Tuning an antibody Fv against a FAS1 domain-containing protein

The target is a FAS1 domain-containing protein from an unclassified Phenylobacterium, and the sequence used here may be one domain of it. The site is a mostly helical surface bordered by loops and strand residues. All structures and outcomes below are computed predictions, and none comes from a laboratory measurement.

Target sequence: MVAQAQDAAPAAGPIAVQGDLVDTLKLSGRFNTFVGGIDATNLTGLLKTNKNLTVFAPTDSAFAAMPADKLAQLKSDKAAMQRFVLHHVVNAPIDSSKIKGAKGPIPSGAGDTILLDGSDEGGKLKVDGATIVQADLHTGSGLLHVVDRVLVAGEGDAEAPAAPAS

Starting Fv: VH: QVQLVESGGNVVQPGRSLRLSCTASGFTFSSYMMHWVRQAPDKGLEWVAIILPAGVLKFYADSVKGRFTISRDNSKDTLYLQMNSLRAEDTAVYYCAKEIPPDAGTEAMDVWGQGTTVTVSS VL: DIQMTQSPSTLSASVGDRVTITCRASQSVESYLAWYQQKPGKAPKLLIYKASTLQSGVPSRFSGSGSGTEFTLTISGLQPDDFATYYCQQDYDGFTFGQGTKVEIK

Predicted structure:
């Protein structure tokens, strides 16, 4: 198997908390794209300061599902990048126990909503259709959940925002 | 031409409330973080509060937490500061300020209003 | 909170002088440091951001340097328009201003 030698299987270990939320993301080395967005839009200080935020952080592999031209457009428009990063931020401490068994929208830092979905019978916790693959990382400046896809408004299981008049 | 104009400053007694407004023009208000900064007579600058573009994330100096609320109405390009339980030490000129564009990599405040004066005296 | 201490509190200088103002942070703020100028009765004006980047429209006689905990603002060839109070501000962790440095005519 080609991946045996260079797969360096070590890339897939659990994320360890190391200081505040931003430090944890940076030092893990697995959130380079997301951290790049935080730094490029100068959210670093705000995310280090607030103790009650929850961040749903997509890994670098989570960005792999994003079309390359969409990612490039996002990186070239700093206002859009800032809204994108803030869509992954919630101004409340949302631990996994608040997601389990529930389904519903919550406000994002970008001013739109994120769909929390803990209704899966198999126990998966989802946010905007992305799976939380590591939950409840309690950092010095907030709560971190690792997600396997970038969060996109309106993406949840089969539910589309244009469905019912509710 | 980027412009910020504060209003609502007044002379009030301790314990009362006051609401400041800051009207923005010449830029896309809804895309920028906005600040309140104050300056007591013959004193230095003191940061008061910041609100992020969507108005959801807000942060305050310890000296005003629980008493002041920053807010914005992006449909009116207006920033607000609701000041409750005012104290003599809140006496200051209050400035609203626009944060520099996000691509600058900093949260420096590149445009300031001329200020509105709040005097809290018994 | 990160405390910012400026020195000197006041300095006297003549037109043409080179003046240097120091700002010290209680802990590292990396390069997240801005400098503002304020004249009596006026709002502050941004001079320098990110420690050393000159804001558009600011004369090149102003320069900033430093990182971590120690920063300087330098004015080369002081002009009459430069007699004012100068403030540093960190934006690394919160938003803290220094106490100010007043530059007066000698």
């Amino acid at each position: 198997m080609v991946a045996q030698a260079q797969d360096a299987a070590p890339a897939a270990g659990p994320i360890a908390v190391q200081g505040d939320l931003v430090d944890t993301l940076k030092l893990s080395g697995r959130f380079n794209t997301f951290v790049g967005g935080i730094d490029a839009t100068n959210l670093t200080g705000l995310l280090k300061t607030n103790k009650n935020l929850t961040v749903f952080a997509p890994t670098d592999s989570a960005f792999a599902a994003m079309p390359a031209d969409k990612l490039a457009q996002l990186k070239s428009d700093k206002a859009a990048m800032q809204r994108f990063v803030l869509h992954h931020v919630v101004n409340a401490p949302i631990d996994s126990s608040k997601i389990k068994g529930a389904k519903g929208p919550i406000p994002s830092g970008a001013g739109d909503t994120i769909l929390l979905d803990g209704s899966d019978e198999g126990g998966k916790l989802k946010v905007d259709g992305a799976t939380i693959v590591q939950a409840d990382l309690h950092t010095g400046s907030g709560l971190l959940h690792v997600v396997d896809r970038v969060l996109v408004a309106g993406e949840g299981d089969a539910e589309a925002p244009a469905a019912p008049a509710s | 031409q980027v412009q910020l104009v504060e209003s609502g400053g007044n002379v009030v007694q301790p314990g009362r409330s006051l609401r400041l407004s800051c009207t923005a023009s010449g830029f896309t208000f809804s895309s920028y973080m906005m600040h309140w900064v104050r300056q007591a007579p013959d004193k230095g600058l003191e940061w008061v509060a910041i609100i992020l573009p969507a108005g959801v994330l807000k942060f305050y100096a310890d000296s005003v937490k629980g008493r002041f609320t920053i807010s914005r109405d992006n449909s009116k390009d207006t920033l607000y500061l609701q000041m409750n339980s005012l104290r003599a030490e809140d006496t200051a000129v209050y400035y609203c300020a626009k944060e520099i564009p996000p691509d600058a990599g900093t949260e420096a405040m590149d445009v300031w209003g001329q200020g509105t004066t709040v005097t809290v005296s018994s | 909170d990160i405390q910012m201490t400026q020195s000197p509190s006041t300095l006297s200088a003549s037109v043409g002088d080179r003046v240097t103002i120091t700002c010290r942070a209680s802990q590292s703020v990396e390069s997240y440091l801005a400098w503002y100028q304020q004249k009596p009765g006026k709002a502050p004006k941004l001079l320098i951001y990110k420690a050393s980047t000159l804001q558009s429209g600011v004369p090149s006689r102003f320069s900033g340097s430093g990182s971590g905990t120690e920063f300087t603002l330098t004015i080369s060839g002081l002009q009459p328009d430069d007699f004012a109070t100068y403030y540093c501000q960190q934006d690394y962790d919160g938003f803290t201003f220094g106490q100010g440095t007043k530059v007066e005519i000698k």

Binder residues carry H: for the heavy chain or L: for the light chain, and target residues have no prefix. Numbering runs sequentially along each chain.

In the starting model, target L46 is surrounded by H:M33, H:I50, H:L52, H:F59, H:E107 and L:F95. CDR-H2 also reaches N91, G109 and A110, CDR-H3 lies against T41, N42 and K78, and CDR-L3 meets K48 and T49. Each step mutates the best design so far, the incumbent, and is compared with it.

1. What does H:D103G do in CDR-H3? Predicted affinity increases greatly, and the mutant becomes the incumbent. The aspartate rests against K78, whereas the glycine forms a backbone-to-backbone hydrogen bond with A40. Elsewhere, H:M33 gains contact with L43, H:F59 with L53, and L:Y32 with T44. Having no side chain, glycine probably lets the loop settle closer to the helix.

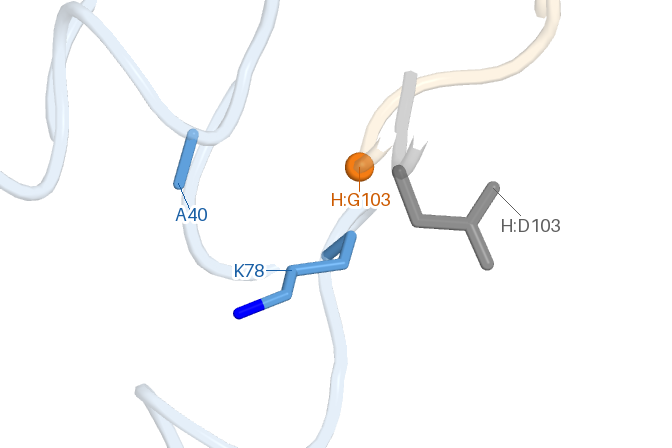
H:D103G is shown near A40 and K78, with the old side chain in gray, the new residue in orange and target residues in blue. Each close-up shows one of several predicted models, with close polar atoms joined by dashes; the text goes by what most predictions agree on, which may be fewer bonds.

2. How does H:E99N, at the base of CDR-H3, fare? Computed binding is about the same, so the incumbent stays. Glutamate and asparagine both only graze N42, although H:M33 now touches that residue. The negative charge appears to matter little in this setting.

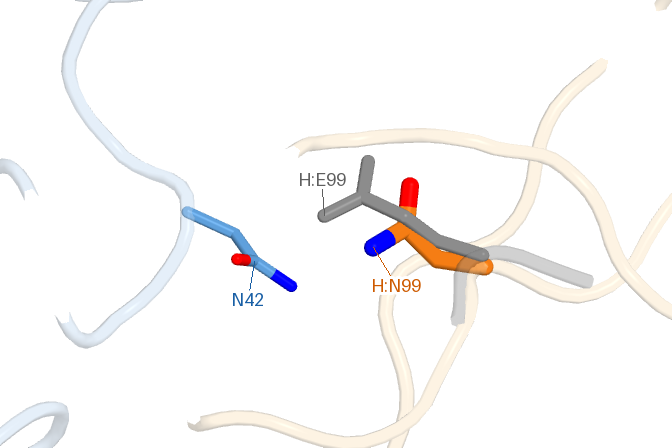
H:E99N is shown beside target N42.

3. What happens with H:G103F? The design is far inferior by the score and is dropped. Phenylalanine keeps the backbone bond to A40 and adds contacts with A40, T41, K78 and M81. More contact need not mean a better fit: the ring may crowd the site, or the loop may need a shape that glycine adopts more easily than either phenylalanine or aspartate.

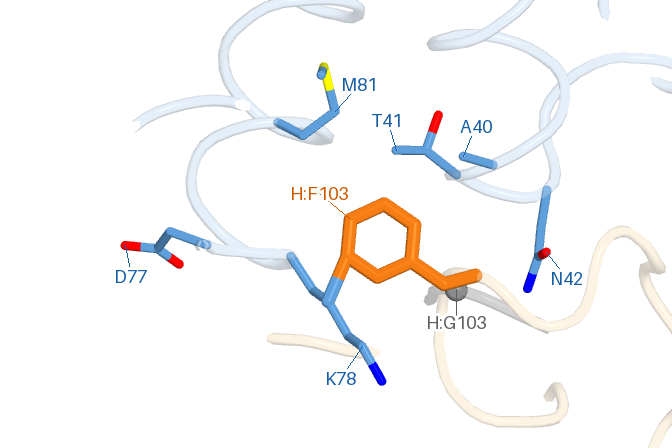
H:G103F is shown with target residues including A40, T41, K78 and M81.

4. Does L:Y32I in CDR-L1 make a difference? Predicted affinity is essentially unchanged, and the tyrosine is retained. It hydrogen-bonds to D39 and leans on T44, while isoleucine makes no lasting contact with the target. These interactions seem to be worth little on balance, perhaps because water can replace them.

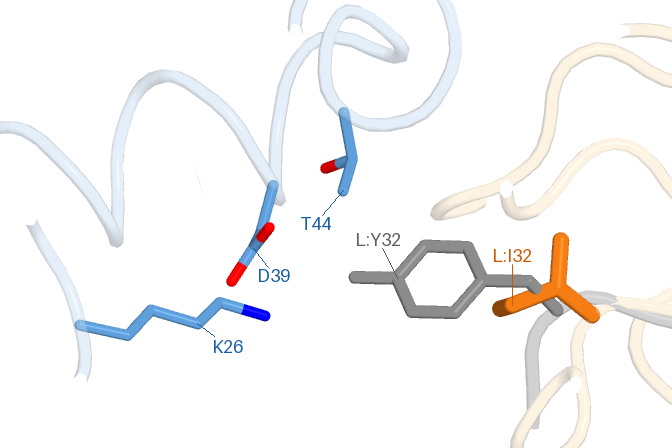
L:Y32I is shown with target K26, D39 and T44.

5. What follows from H:L57Q in CDR-H2? Computed binding goes down sharply, and leucine stays. Both side chains lie against N91 and G109, so the contacts do not explain the fall. One possibility is that the polar amide gives up water here without earning a hydrogen bond in return.

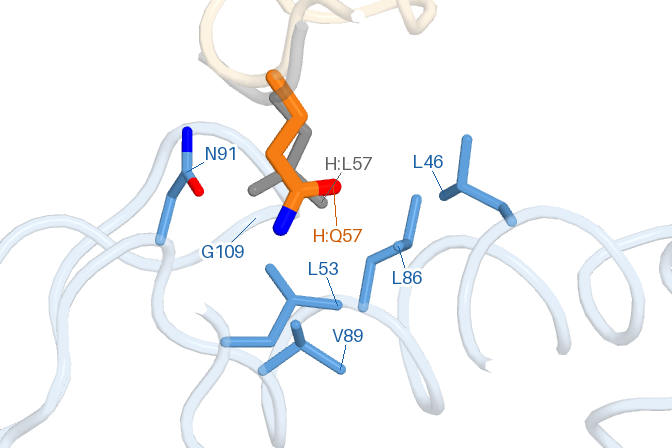
H:L57Q is shown with target residues including L46, V89, N91 and G109.

6. How does H:L52M + H:T106S compare? It is inferior by the score, and the pair is set aside. In CDR-H2, leucine touches both L46 and L86, but methionine reaches only L46. H:M33 and H:I50 also lose L46, and H:F59 loses L53. In CDR-H3, serine keeps threonine's backbone hydrogen bond to N42. Looser hydrophobic packing is a plausible cause, though this step cannot separate the two mutations.

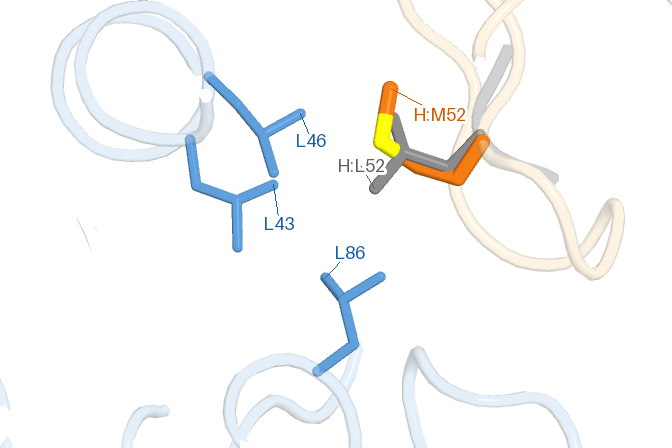
H:L52M is shown with target L43, L46 and L86.

7. What is the effect of H:F59A in CDR-H2? Predicted affinity increases, making this the new incumbent. The ring's contacts with L46, N50 and L53 give way to a methyl group against T49. H:K58 gains a backbone hydrogen bond to N50, H:L57 reaches L46, and L:F95 meets G45, while H:M33, H:I50 and H:E107 stop packing against L46. The smaller residue seems to let the interface reseat itself with the binder's backbone nearer the target.

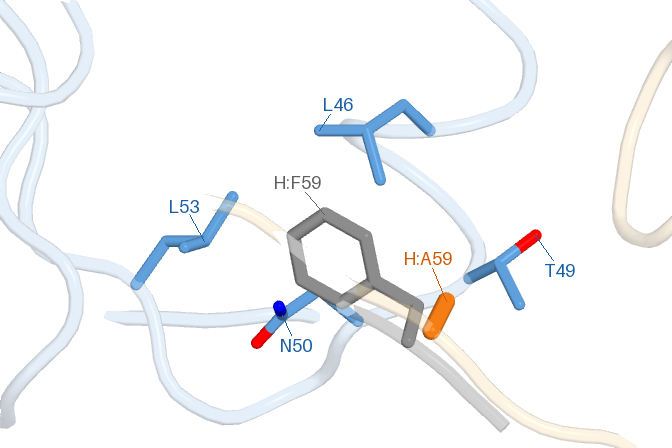
H:F59A is shown with target L46, T49, N50 and L53.

8. Where does H:A59G + L:Y92W lead? Predicted affinity decreases steeply, and neither mutation is kept. Glycine gives up alanine's contact with T49 and merely brushes L46. In CDR-L3, tryptophan stays against K48 and adds T44, but the salt bridge from L:E30 to K26 disappears. The missing methyl group, the bulkier ring or both could be responsible.

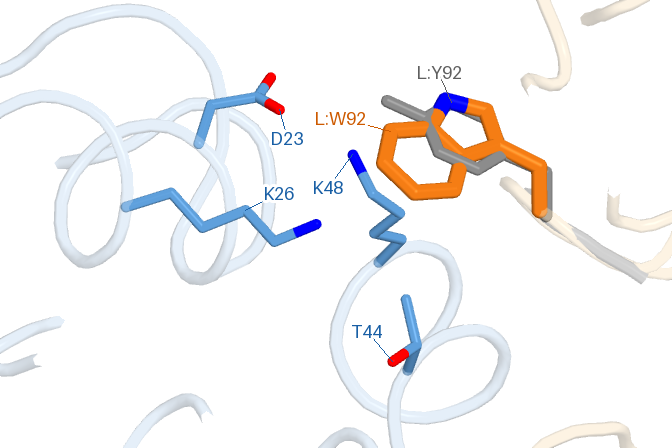
L:Y92W is shown with target D23, K26, T44 and K48.

9. What comes of H:E99N + H:T106S? Computed binding goes up, and both mutations enter the incumbent. Their own contacts hardly change: H:N99 still only grazes N42, and H:S106 keeps the backbone bond to it. L:Y32 gains a hydrogen bond to T44, and H:M33 loses L43. These shifts offer no clear explanation, though a subtle adjustment of CDR-H3 is possible. Neither mutation brings a gain in its earlier step, so context seems to matter.

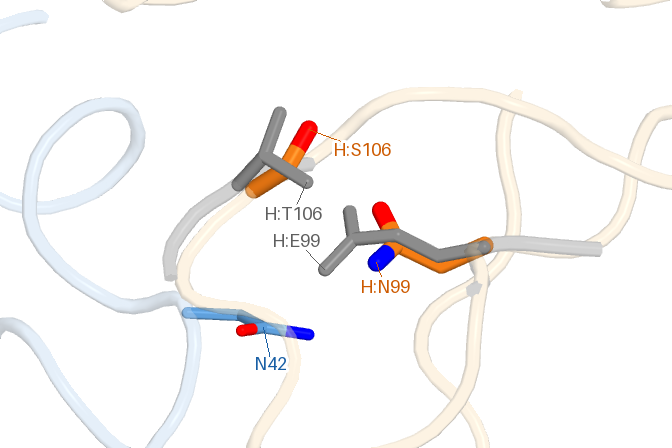
H:E99N + H:T106S is shown around target N42.

10. What does H:P102K + H:E107V do in CDR-H3? The result is about level by the score, leaving the incumbent in place. Lysine keeps proline's contact with K78 and extends to A79 and Q82. Valine still touches N42 but loses glutamate's packing on G45 and its hydrogen bonds to the backbone of G45 and L46. The backbone bond from H:I100 to N42 goes too. Gains and losses may cancel, so neither mutation can be assumed neutral alone.

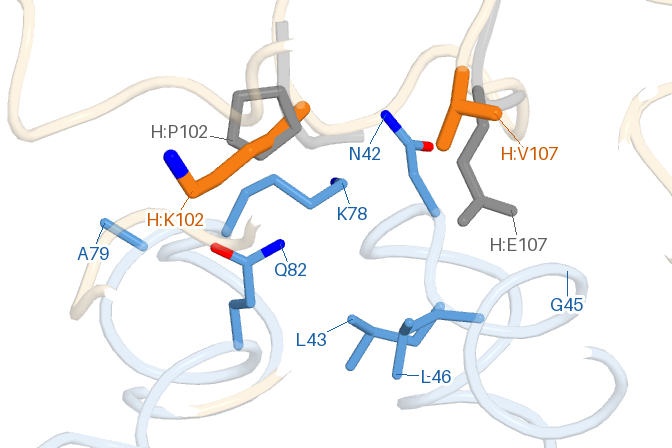
H:P102K + H:E107V is shown with target residues including N42, G45, L46, K78 and Q82.

11. How does H:L57T + L:Y92D turn out? Computed binding goes down by a wide margin, and the pair is discarded. Threonine gains a hydrogen bond to N91 but loses leucine's contacts with V89 and G109. Aspartate replaces tyrosine's hydrogen bond to K48 with a salt bridge, while L:E30 ends up near the similarly charged D23. Lost nonpolar packing would agree with step 5, although charge repulsion may also contribute.

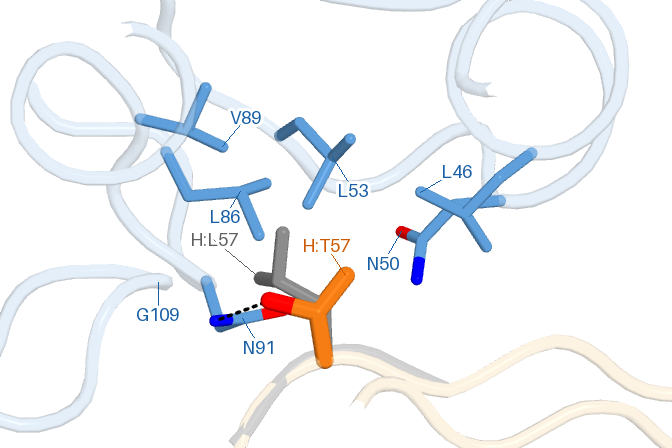
H:L57T is shown with target residues including L46, V89, N91 and G109.

12. What about H:S106Y? This variant is inferior by the score, so serine remains. The backbone bond to N42 survives, and the ring finds no new partner. The contacts leave the loss unexplained, but a bulky side chain may suit the loop's shape less well.

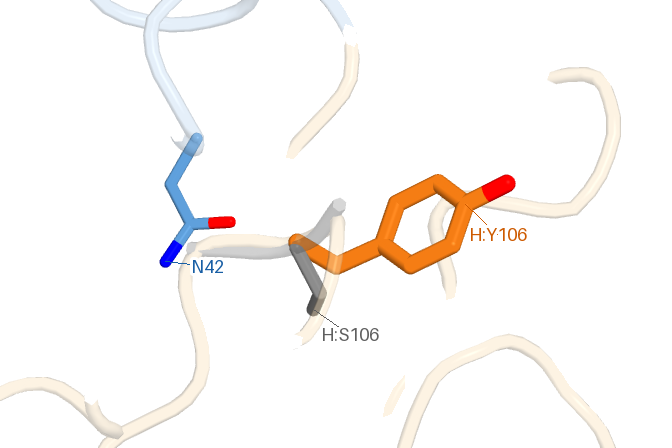
H:S106Y is shown beside target N42.

13. How does the design respond to H:P102G? Predicted affinity decreases, and proline is kept. Proline sits against K78, whereas glycine only skims A40, N42 and K78. Besides removing that packing, a second glycine next to H:G103 probably makes the loop more flexible and costlier to order.

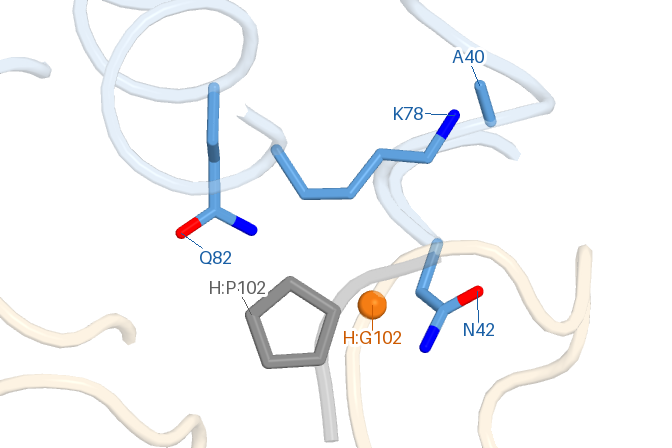
H:P102G is shown with target A40, N42, K78 and Q82.

14. What does the reversion H:S106T show? Computed binding holds roughly steady, and the incumbent keeps serine. Either residue bonds to N42 through its backbone, so the extra methyl group seems unimportant. This hints that the gain in step 9 owes more to H:E99N, once H:F59A is present, than to serine.

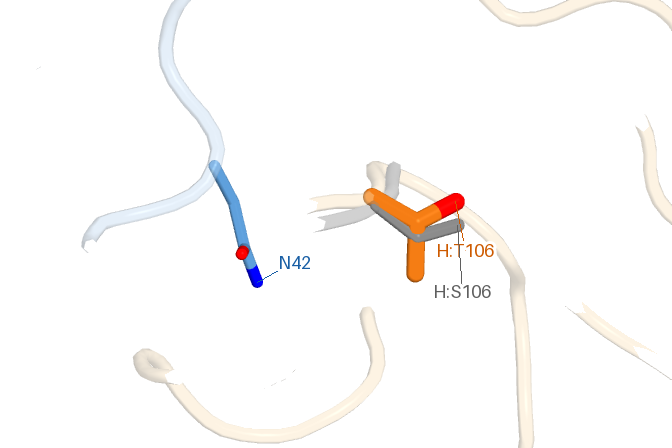
H:S106T is shown beside target N42.

15. What results from H:V56Y + L:Y92N? The pair is inferior by the score and is not carried forward. In CDR-H2, tyrosine preserves valine's backbone bond to N91 but lies against G111 instead of G109. Asparagine maintains both the packing and the hydrogen bond with K48, yet L:E30 again comes close to D23. Either the shifted packing or that repulsion could account for the decline.

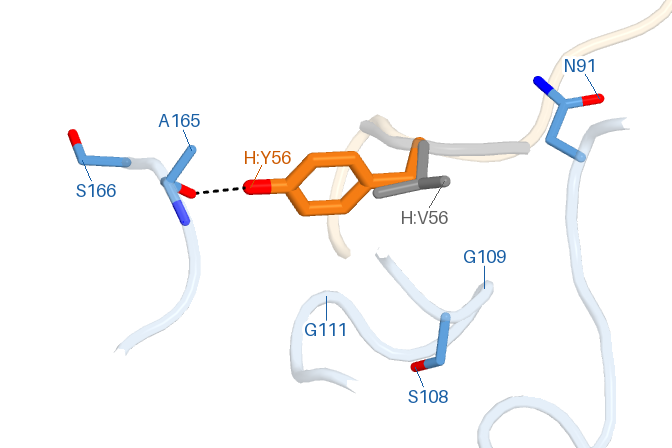
H:V56Y is shown with target residues including N91, S108, G109 and G111.

16. What does H:P53F bring to CDR-H2? Computed binding goes down, and the incumbent stands. Proline scarcely reaches Q82, while phenylalanine presses against Q82, R83 and L86. Meanwhile, H:I100 loses its backbone bond to N42, and H:P102 loses K78. The ring may win its contacts by nudging the target away from CDR-H3.

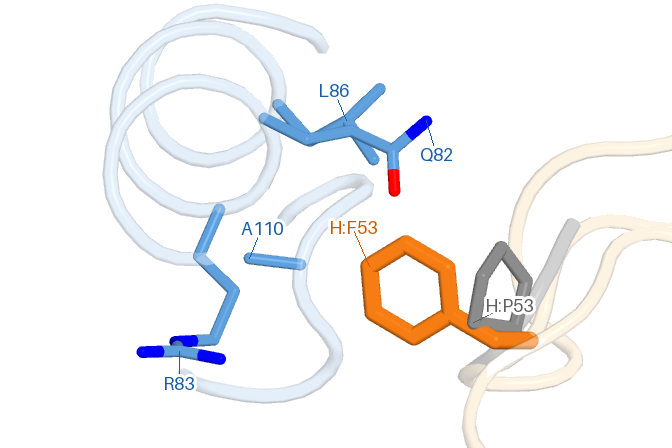
H:P53F is shown with target Q82, R83, L86 and A110.

17. How does H:S106R perform? Predicted affinity decreases, so the mutation is rejected. Arginine keeps the backbone bond to N42 and adds a salt bridge to D39. However, H:I100 loses its bond to N42, and H:E107 loses both its packing on G45 and its bond to the L46 backbone. As with tyrosine, a large side chain here may disturb the loop.

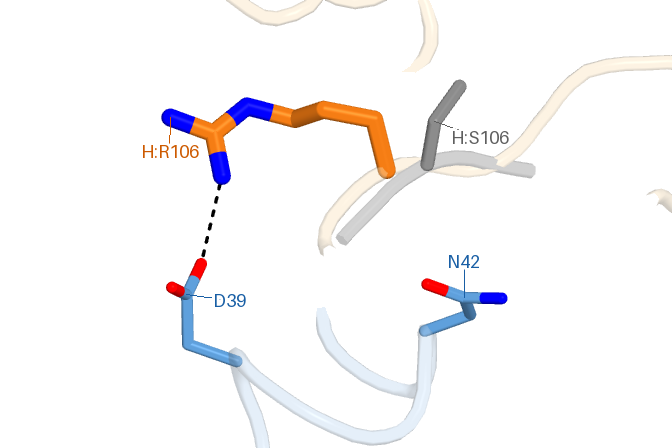
H:S106R is shown with target D39 and N42.

The best design overall is the incumbent from step 9, carrying H:F59A + H:E99N + H:D103G + H:T106S with an unchanged light chain. It is far superior to the start by the score, and its interface is predicted with confidence.

Final Fv: VH: QVQLVESGGNVVQPGRSLRLSCTASGFTFSSYMMHWVRQAPDKGLEWVAIILPAGVLKAYADSVKGRFTISRDNSKDTLYLQMNSLRAEDTAVYYCAKNIPPGAGSEAMDVWGQGTTVTVSS VL: DIQMTQSPSTLSASVGDRVTITCRASQSVESYLAWYQQKPGKAPKLLIYKASTLQSGVPSRFSGSGSGTEFTLTISGLQPDDFATYYCQQDYDGFTFGQGTKVEIK

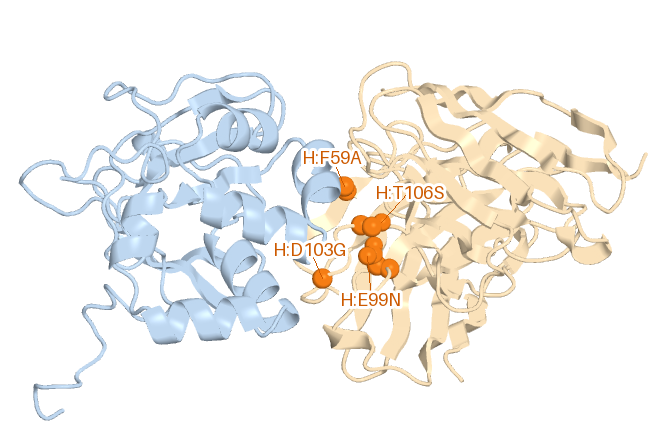
The final complex is shown with the target in pale blue, the binder in pale orange and the mutated side chains as orange spheres.

What does this target want from a binder? The predictions favor a CDR-H3 that holds the helical surface largely through its backbone. H:G103 bonds to A40, while H:I100, H:P101, H:G105 and H:S106 bond to N42, and H:E107 reaches the backbone of G45 and L46. Glycine is strongly preferred at H:103, serine or threonine suits H:106, and proline does better than glycine at H:102. Asparagine at H:99 may help, depending on its surroundings.

In CDR-H2, the predictions favor nonpolar side chains of modest size: H:L52 against L46 and L86, H:V56 against G109, and H:L57 across L46, V89, N91 and G109. Alanine suits H:59, beside T49 and N50. The evidence is firmest at H:57 and H:59, where single mutations isolate the effect. The light chain covers K48 and T49 with CDR-L3 and pairs L:E30 with K26. Tyrosine is the safest choice at L:92, although its replacements appear only in paired mutations, and L:32 tolerates isoleucine.

The predictions disfavor bulky residues at H:53, H:103 and H:106, and polar ones at H:57. They also caution against trusting a new ring contact or salt bridge when it comes at the expense of the backbone hydrogen bonds around N42.